Substitutions in a minibinder against an ATRX-like protein

The starting design is an 89-residue minibinder that rests a helix, two strands and a loop against its target, transcriptional regulator ATRX-like isoform X2 from Dendroctonus ponderosae. All structures and effects on binding described here are computed, not measured.

The target sequence, possibly a single domain of the protein: MIGANNRFVHLLLKVLICKNCYHFNTSGEFKKDEDGSELYCRWCGQGGQVLCCSSCEFVFCKRCIKNNFGVKKFKEIRNSDDWSCFRCHPEQLSSLRASCAEFMEYYRTELAYKMIRLFL

The starting binder: MKRVEFELLNGLNILIEELYVREVDDKWSAYVVAKAWLGDDGKSFDPDSGSGRRFEINDFKADTKEEAIFKAVKRVIEVVEETFEELNQ

Computed backbone of the complex, before any changes:
Amino acid sequence: MIGANNRFVHLLLKVLICKNCYHFNTSGEFKKDEDGSELYCRWCGQGGQVLCCSSCEFVFCKRCIKNNFGVKKFKEIRNSDDWSCFRCHPEQLSSLRASCAEFMEYYRTELAYKMIRLFL
Amino acid sequence: MKRVEFELLNGLNILIEELYVREVDDKWSAYVVAKAWLGDDGKSFDPDSGSGRRFEINDFKADTKEEAIFKAVKRVIEVVEETFEELNQ
């Protein structure tokens, strides 16, 4: 379950994710169906209702798409005959990536201030 | 100085092994020695095992001691992240 603590960085998508999502994505174990599509959402690691990329093996669940882009974007993807996903067309992530970069910079700044306090 | 360890948002770990500051010509400079590794999945590299990477950061001149430390730590983080990003490609 993705909680309010999206403090980890998706190494491929470069967006903020929860710890469980991070562990799934760093596991290296990405099971596939007989048709070559992955079984679990590459964002969160959950199964269920997934939308398949037309260009690669990645799938993304309804919840992740709705939560990160809203219902309108989800409906556009669901109704598309050939959707290319966030791996294949990462420009779709530009706003989320910007937010992630801002949080990462804030975090680095806080670590540097922590070091000052510990040294002095 | 105590060895200080912290974890970045992308699972990288940094251990500051040494941090020295000095004043030269009315400016402060910091020198940092650090080790870094990936490891938050129970199979972490030990910074003392040689599986991590060692970093030396030098020559950050600032008007105050605090600013010199801040710049050096920020630079260590930047270099570590750049290094491990290249290894993941």

The binder's helix follows a helical stretch of the target, meeting target Glu105 and Arg108 with opposite charges, and Leu111, Ala112, Met115, Ile116 and Phe119 with mostly nonpolar side chains. The strands also cover target Met115 and Phe119, while binder Leu9, in the loop, lies against target Phe103, Met104 and Tyr107.

Might a binder variant with Asn13Ile, Val21Leu and Asp40Tyr be expected to bind more poorly? No, it should bind better, and it becomes the running best. Neither Ile13 nor Tyr40 touches the target steadily, and Leu21 gives up target Phe119 to graze Leu120, while binder Val4 and Ile16 take up Phe119. These contacts do not clearly explain the gain, and no one substitution can be credited.

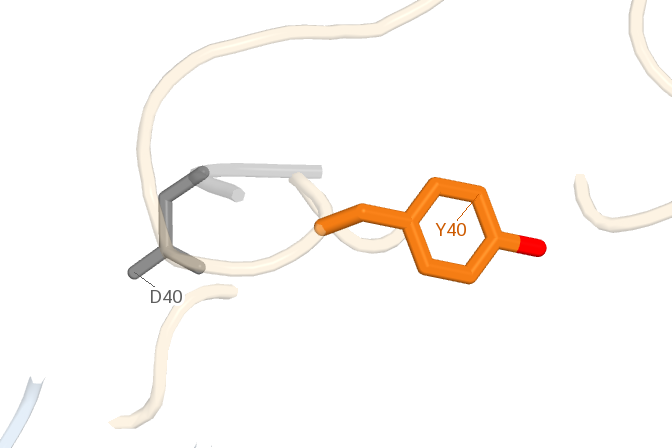
Asp40Tyr is shown with the old binder laid onto the new pose, the old side chain gray and the new orange; target residues, blue in other close-ups, are too distant to draw. Here and below, any dashes link polar atoms that lie close in one sampled model; some don't hold up in repeat predictions, and the text doesn't count them.

What does Glu7Arg do to affinity? It has no discernible predicted effect and is not kept. Either residue hydrogen-bonds to target Tyr107 through the binder's strand backbone, which may be why reversing the charge matters little.

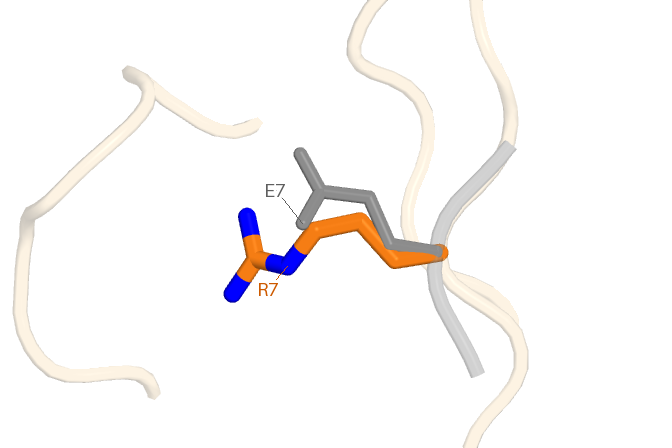
Glu7Arg is shown with no target residue near enough to draw.

Are Asn10Tyr, Lys74Tyr and Ile77Tyr together positive, negative or null for affinity? Strongly negative, by prediction, so they are dropped. In the loop, Tyr10 settles against target Val9, Leu11 and Met104, with a backbone hydrogen bond to Tyr22. On the helix, Tyr74 replaces a salt bridge to target Glu105 with a hydrogen bond, and Tyr77 meets target Arg108 and Leu111. Lost charge or added bulk may be responsible, but the effects cannot be separated.

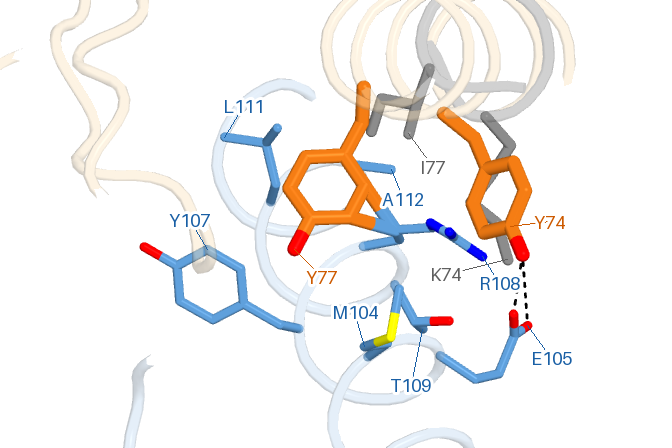
Lys74Tyr and Ile77Tyr are shown with target residues including Glu105, Arg108 and Leu111.

Would the Phe70Trp variant bind better or worse than the running best? It is predicted to bind worse, so Phe70 stays. Both rings reach from the binder's helix to target Ala112, Tyr113 and Ile116, but tryptophan loses Thr109, suggesting that the smaller ring fits this surface more closely.

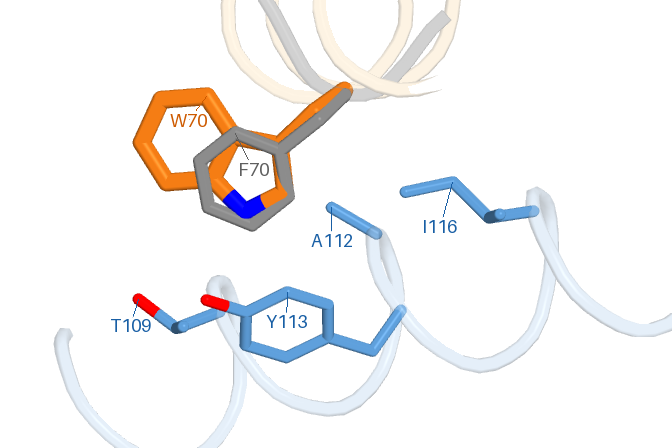
Phe70Trp is shown with target Thr109, Ala112, Tyr113 and Ile116.

Is binding lost with Lys65Arg, Lys74Glu and Glu81Leu? Yes, predicted binding declines sharply, and the variant is discarded. Beforehand, binder Lys65 touches target Leu120, while Lys74 and Glu81 form salt bridges with target Glu105 and Arg108. The variant cannot be placed reliably, so its contacts are unknown. Removing both charge pairs and setting an acid near target Glu105 is a plausible cause.

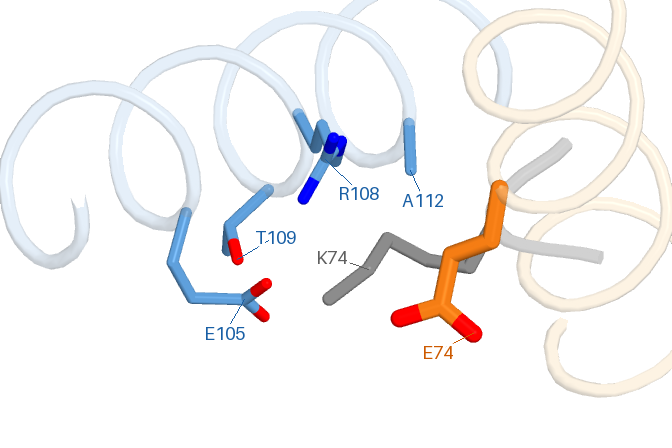
Lys74Glu is shown with target Glu105, Arg108, Thr109 and Ala112.

Might Leu9Pro be expected to weaken binding? No, this variant should bind better, and it becomes the running best. Proline keeps leucine's contacts with target Phe103, Met104 and Tyr107, and restores the starting design's backbone hydrogen bond to target Val9. Its ring restricts the backbone and may hold the loop in a shape suited to that bond.

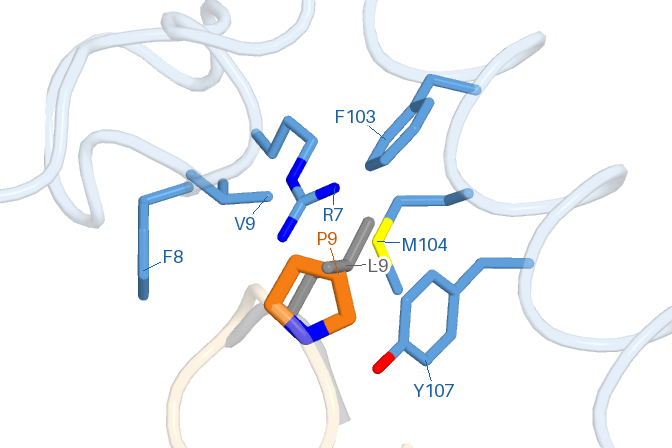
Leu9Pro is shown with target residues including Val9, Phe103, Met104 and Tyr107.

How does Glu66Met affect affinity? No clear change is predicted, and Glu66 stays. Methionine keeps this helix position against target Ile116, but both it and binder Lys65 let go of target Leu120. A greasier side chain seems to offer no net benefit here.

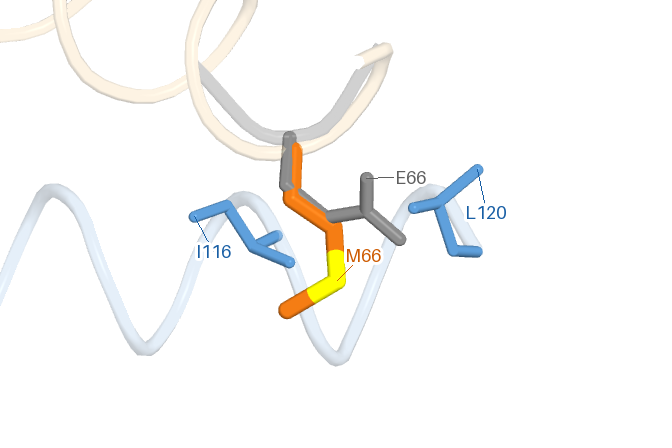
Glu66Met is shown with target Ile116 and Leu120.

Do Tyr40Phe, Phe45Met and Thr83Glu together rate as positive, negative or null? Null is the prediction, and none is kept. In the running best, binder Tyr40 now reaches target Leu11, Tyr22 and Thr26. Phenylalanine covers the same patch, although a backbone hydrogen bond to Thr26 disappears. Binder positions 45 and 83 make no lasting target contact before or after.

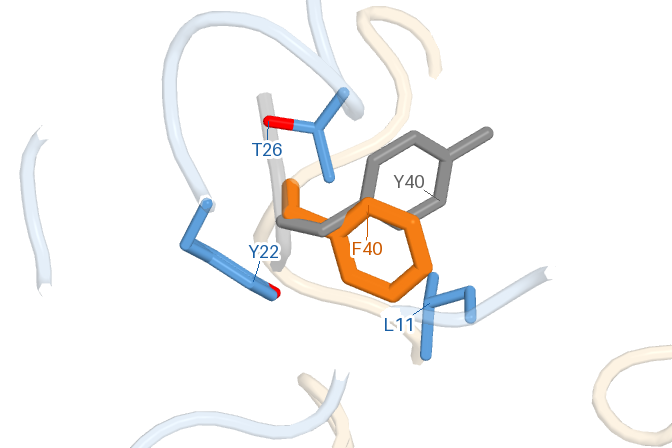
Tyr40Phe is shown with target Leu11, Tyr22 and Thr26.

Would the Leu19Phe variant bind better or worse? Neither, as modelled, so Leu19 remains. Both side chains reach from the second strand to target Met115 and Phe119, a nonpolar patch that appears to accept either shape.

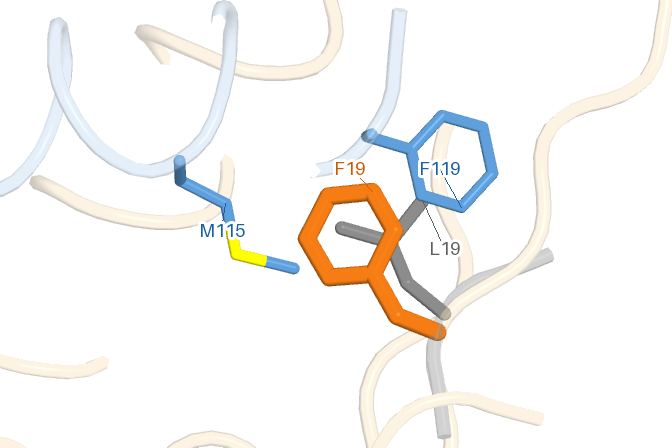
Leu19Phe is shown with target Met115 and Phe119.

Is binding lost with Val4Ser, Phe6Leu and Pro9Ala? Yes, computed binding falls steeply, and the running best stands. Ser4 keeps target Met115 but loses Leu118, while Leu6 retains target Leu111 and Met115. Ala9 preserves the backbone bond to target Val9 but leaves Phe103 and Tyr107. Thinner nonpolar coverage and a looser loop could both contribute, though no single substitution can be blamed.

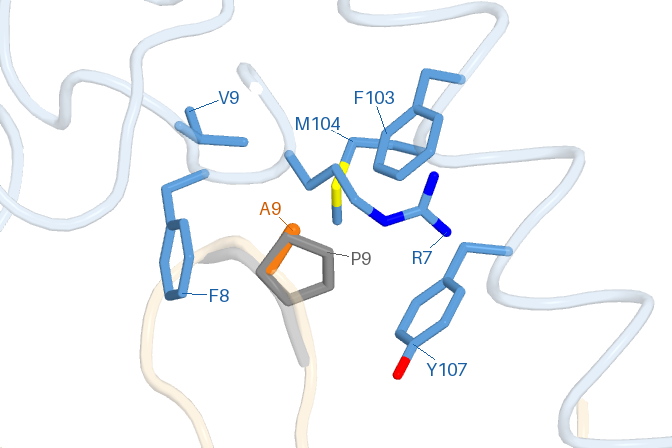
Pro9Ala is shown with target residues including Val9, Phe103, Met104 and Tyr107.

Might the reversion Tyr40Asp be expected to bind more poorly? No, binding should be similar, and Tyr40 stays. Aspartate gives up the ring's contacts with target Leu11, Tyr22 and Thr26, so that patch seems to contribute little in this design.

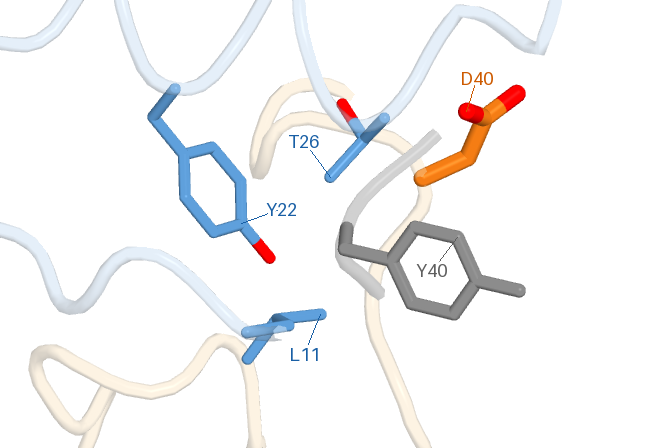
Tyr40Asp is shown with target Leu11, Tyr22 and Thr26.

What effect does Leu8Met have on affinity? None is evident in the prediction, and it is not adopted. The flexible methionine keeps target Leu111 and adds Tyr107, while binder Phe6 loses target Met115, perhaps an even trade.

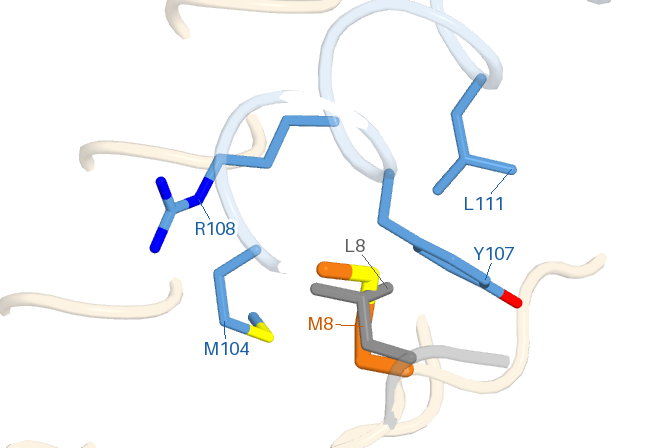
Leu8Met is shown with target Met104, Tyr107, Arg108 and Leu111.

Is Ile77Lys positive, negative or null for affinity? It is predicted to be strongly negative, so Ile77 stays. Isoleucine lies against target Arg108 and Leu111, whereas the lysine variant finds no dependable placement. Lysine would put a positive charge beside an arginine and a nonpolar leucine, probably suiting neither.

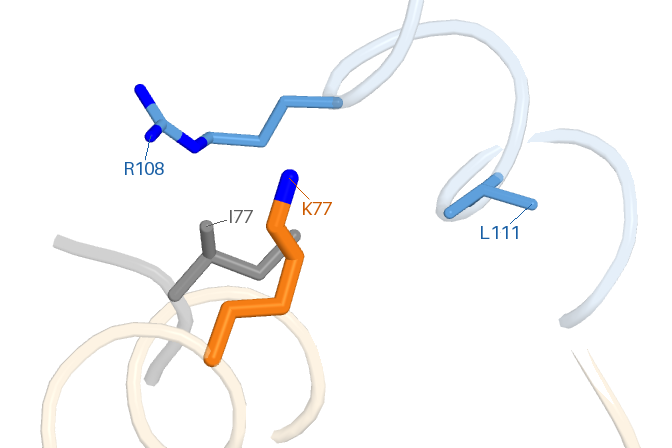
Ile77Lys is shown with target Arg108 and Leu111.

Would the Glu81Asn variant bind better or worse than the running best? Worse binding is expected, and Glu81 stays. The shorter, neutral asparagine loses the salt bridge to target Arg108 and only brushes Met104. This single substitution suggests that the charge pair is useful in its own right.

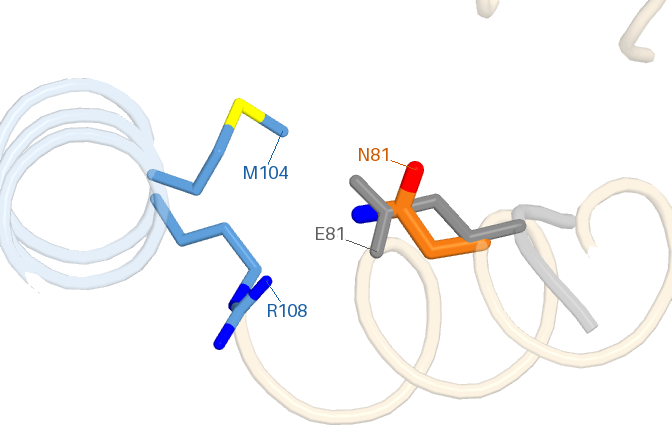
Glu81Asn is shown with target Met104 and Arg108.

Is binding lost with Asn10Leu? No, a gain is predicted, and this variant becomes the running best. Leucine keeps asparagine's contact with target Val9, reaches Met104 and gains a backbone hydrogen bond to Tyr22. Nearby, binder Glu7 picks up target Phe8 and a salt bridge to Lys19. A nonpolar side chain probably suits this patch. Tyr10 makes similar contacts, so that earlier variant's decline may stem from its helix substitutions.

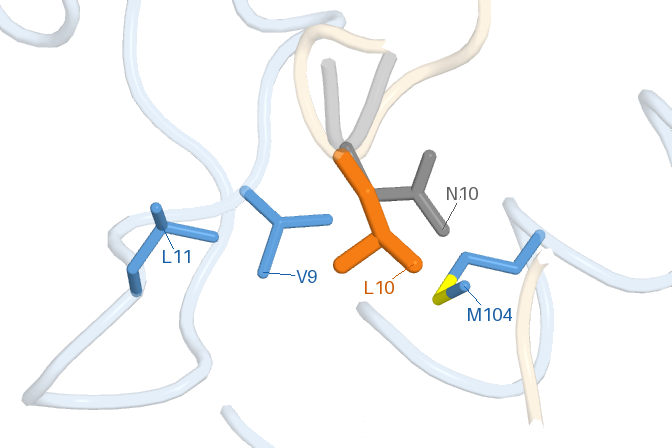
Asn10Leu is shown with target Val9, Leu11 and Met104.

Might the Phe6Ala variant be expected to bind more poorly? No, it should bind about as well, though it is not kept. Alanine holds target Leu111 but loses Lys114 and Met115. Either the ring is dispensable, or gains elsewhere, including a salt bridge from binder Glu85 to target Lys14, compensate.

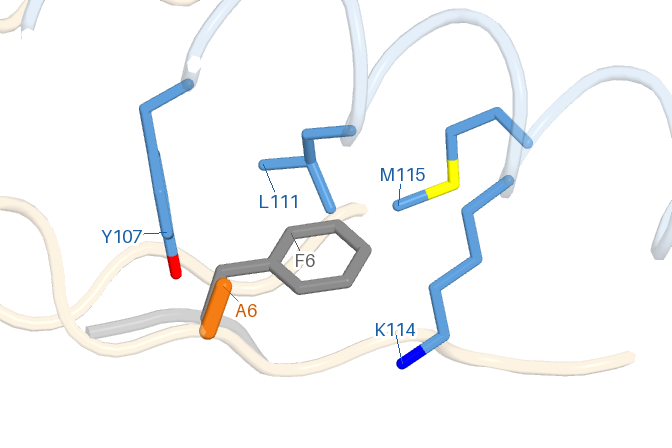
Phe6Ala is shown with target Tyr107, Leu111, Lys114 and Met115.

What does Glu78Tyr do to affinity? The predicted affinity is about the same, so Glu78 remains. Tyrosine keeps contact with target Arg108 and removes a negative charge near target Glu105, suggesting that any repulsion there costs little.

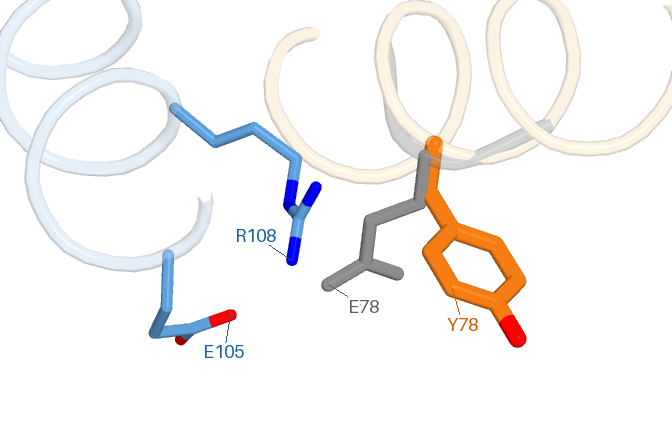
Glu78Tyr is shown with target Glu105 and Arg108.

The best design overall carries Leu9Pro, Asn10Leu, Asn13Ile, Val21Leu and Asp40Tyr. It has a confidently modelled interface and is predicted to bind far better than the start.

Its sequence: MKRVEFELPLGLIILIEELYLREVDDKWSAYVVAKAWLGYDGKSFDPDSGSGRRFEINDFKADTKEEAIFKAVKRVIEVVEETFEELNQ

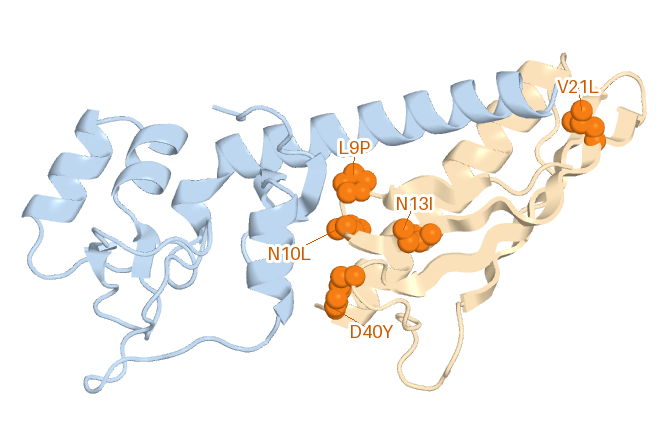
The final complex is shown with the target pale blue, the binder pale orange and side chains that differ from the start as orange spheres.

Against this target, the predictions favor a binder loop with proline at 9, backbone-bonded to target Val9 and resting on Phe103 and Tyr107, followed by a nonpolar leucine at 10 against target Val9 and Met104. On the binder's helix they favor phenylalanine over tryptophan at 70, nonpolar isoleucine at 77, and an acid at 81 facing target Arg108. Binder Lys74, opposite target Glu105, and Val4, against target Met115 and Leu118, also look worth keeping, though that evidence comes from combined substitutions.

Binder positions 6, 7, 8, 19, 40, 66 and 78 tolerate the replacements tried, so a visible contact need not be an essential one. The predictions argue against a positive charge at 77, disrupting the helix's salt bridges to target Glu105 and Arg108, and shrinking binder positions 4, 6 and 9 together.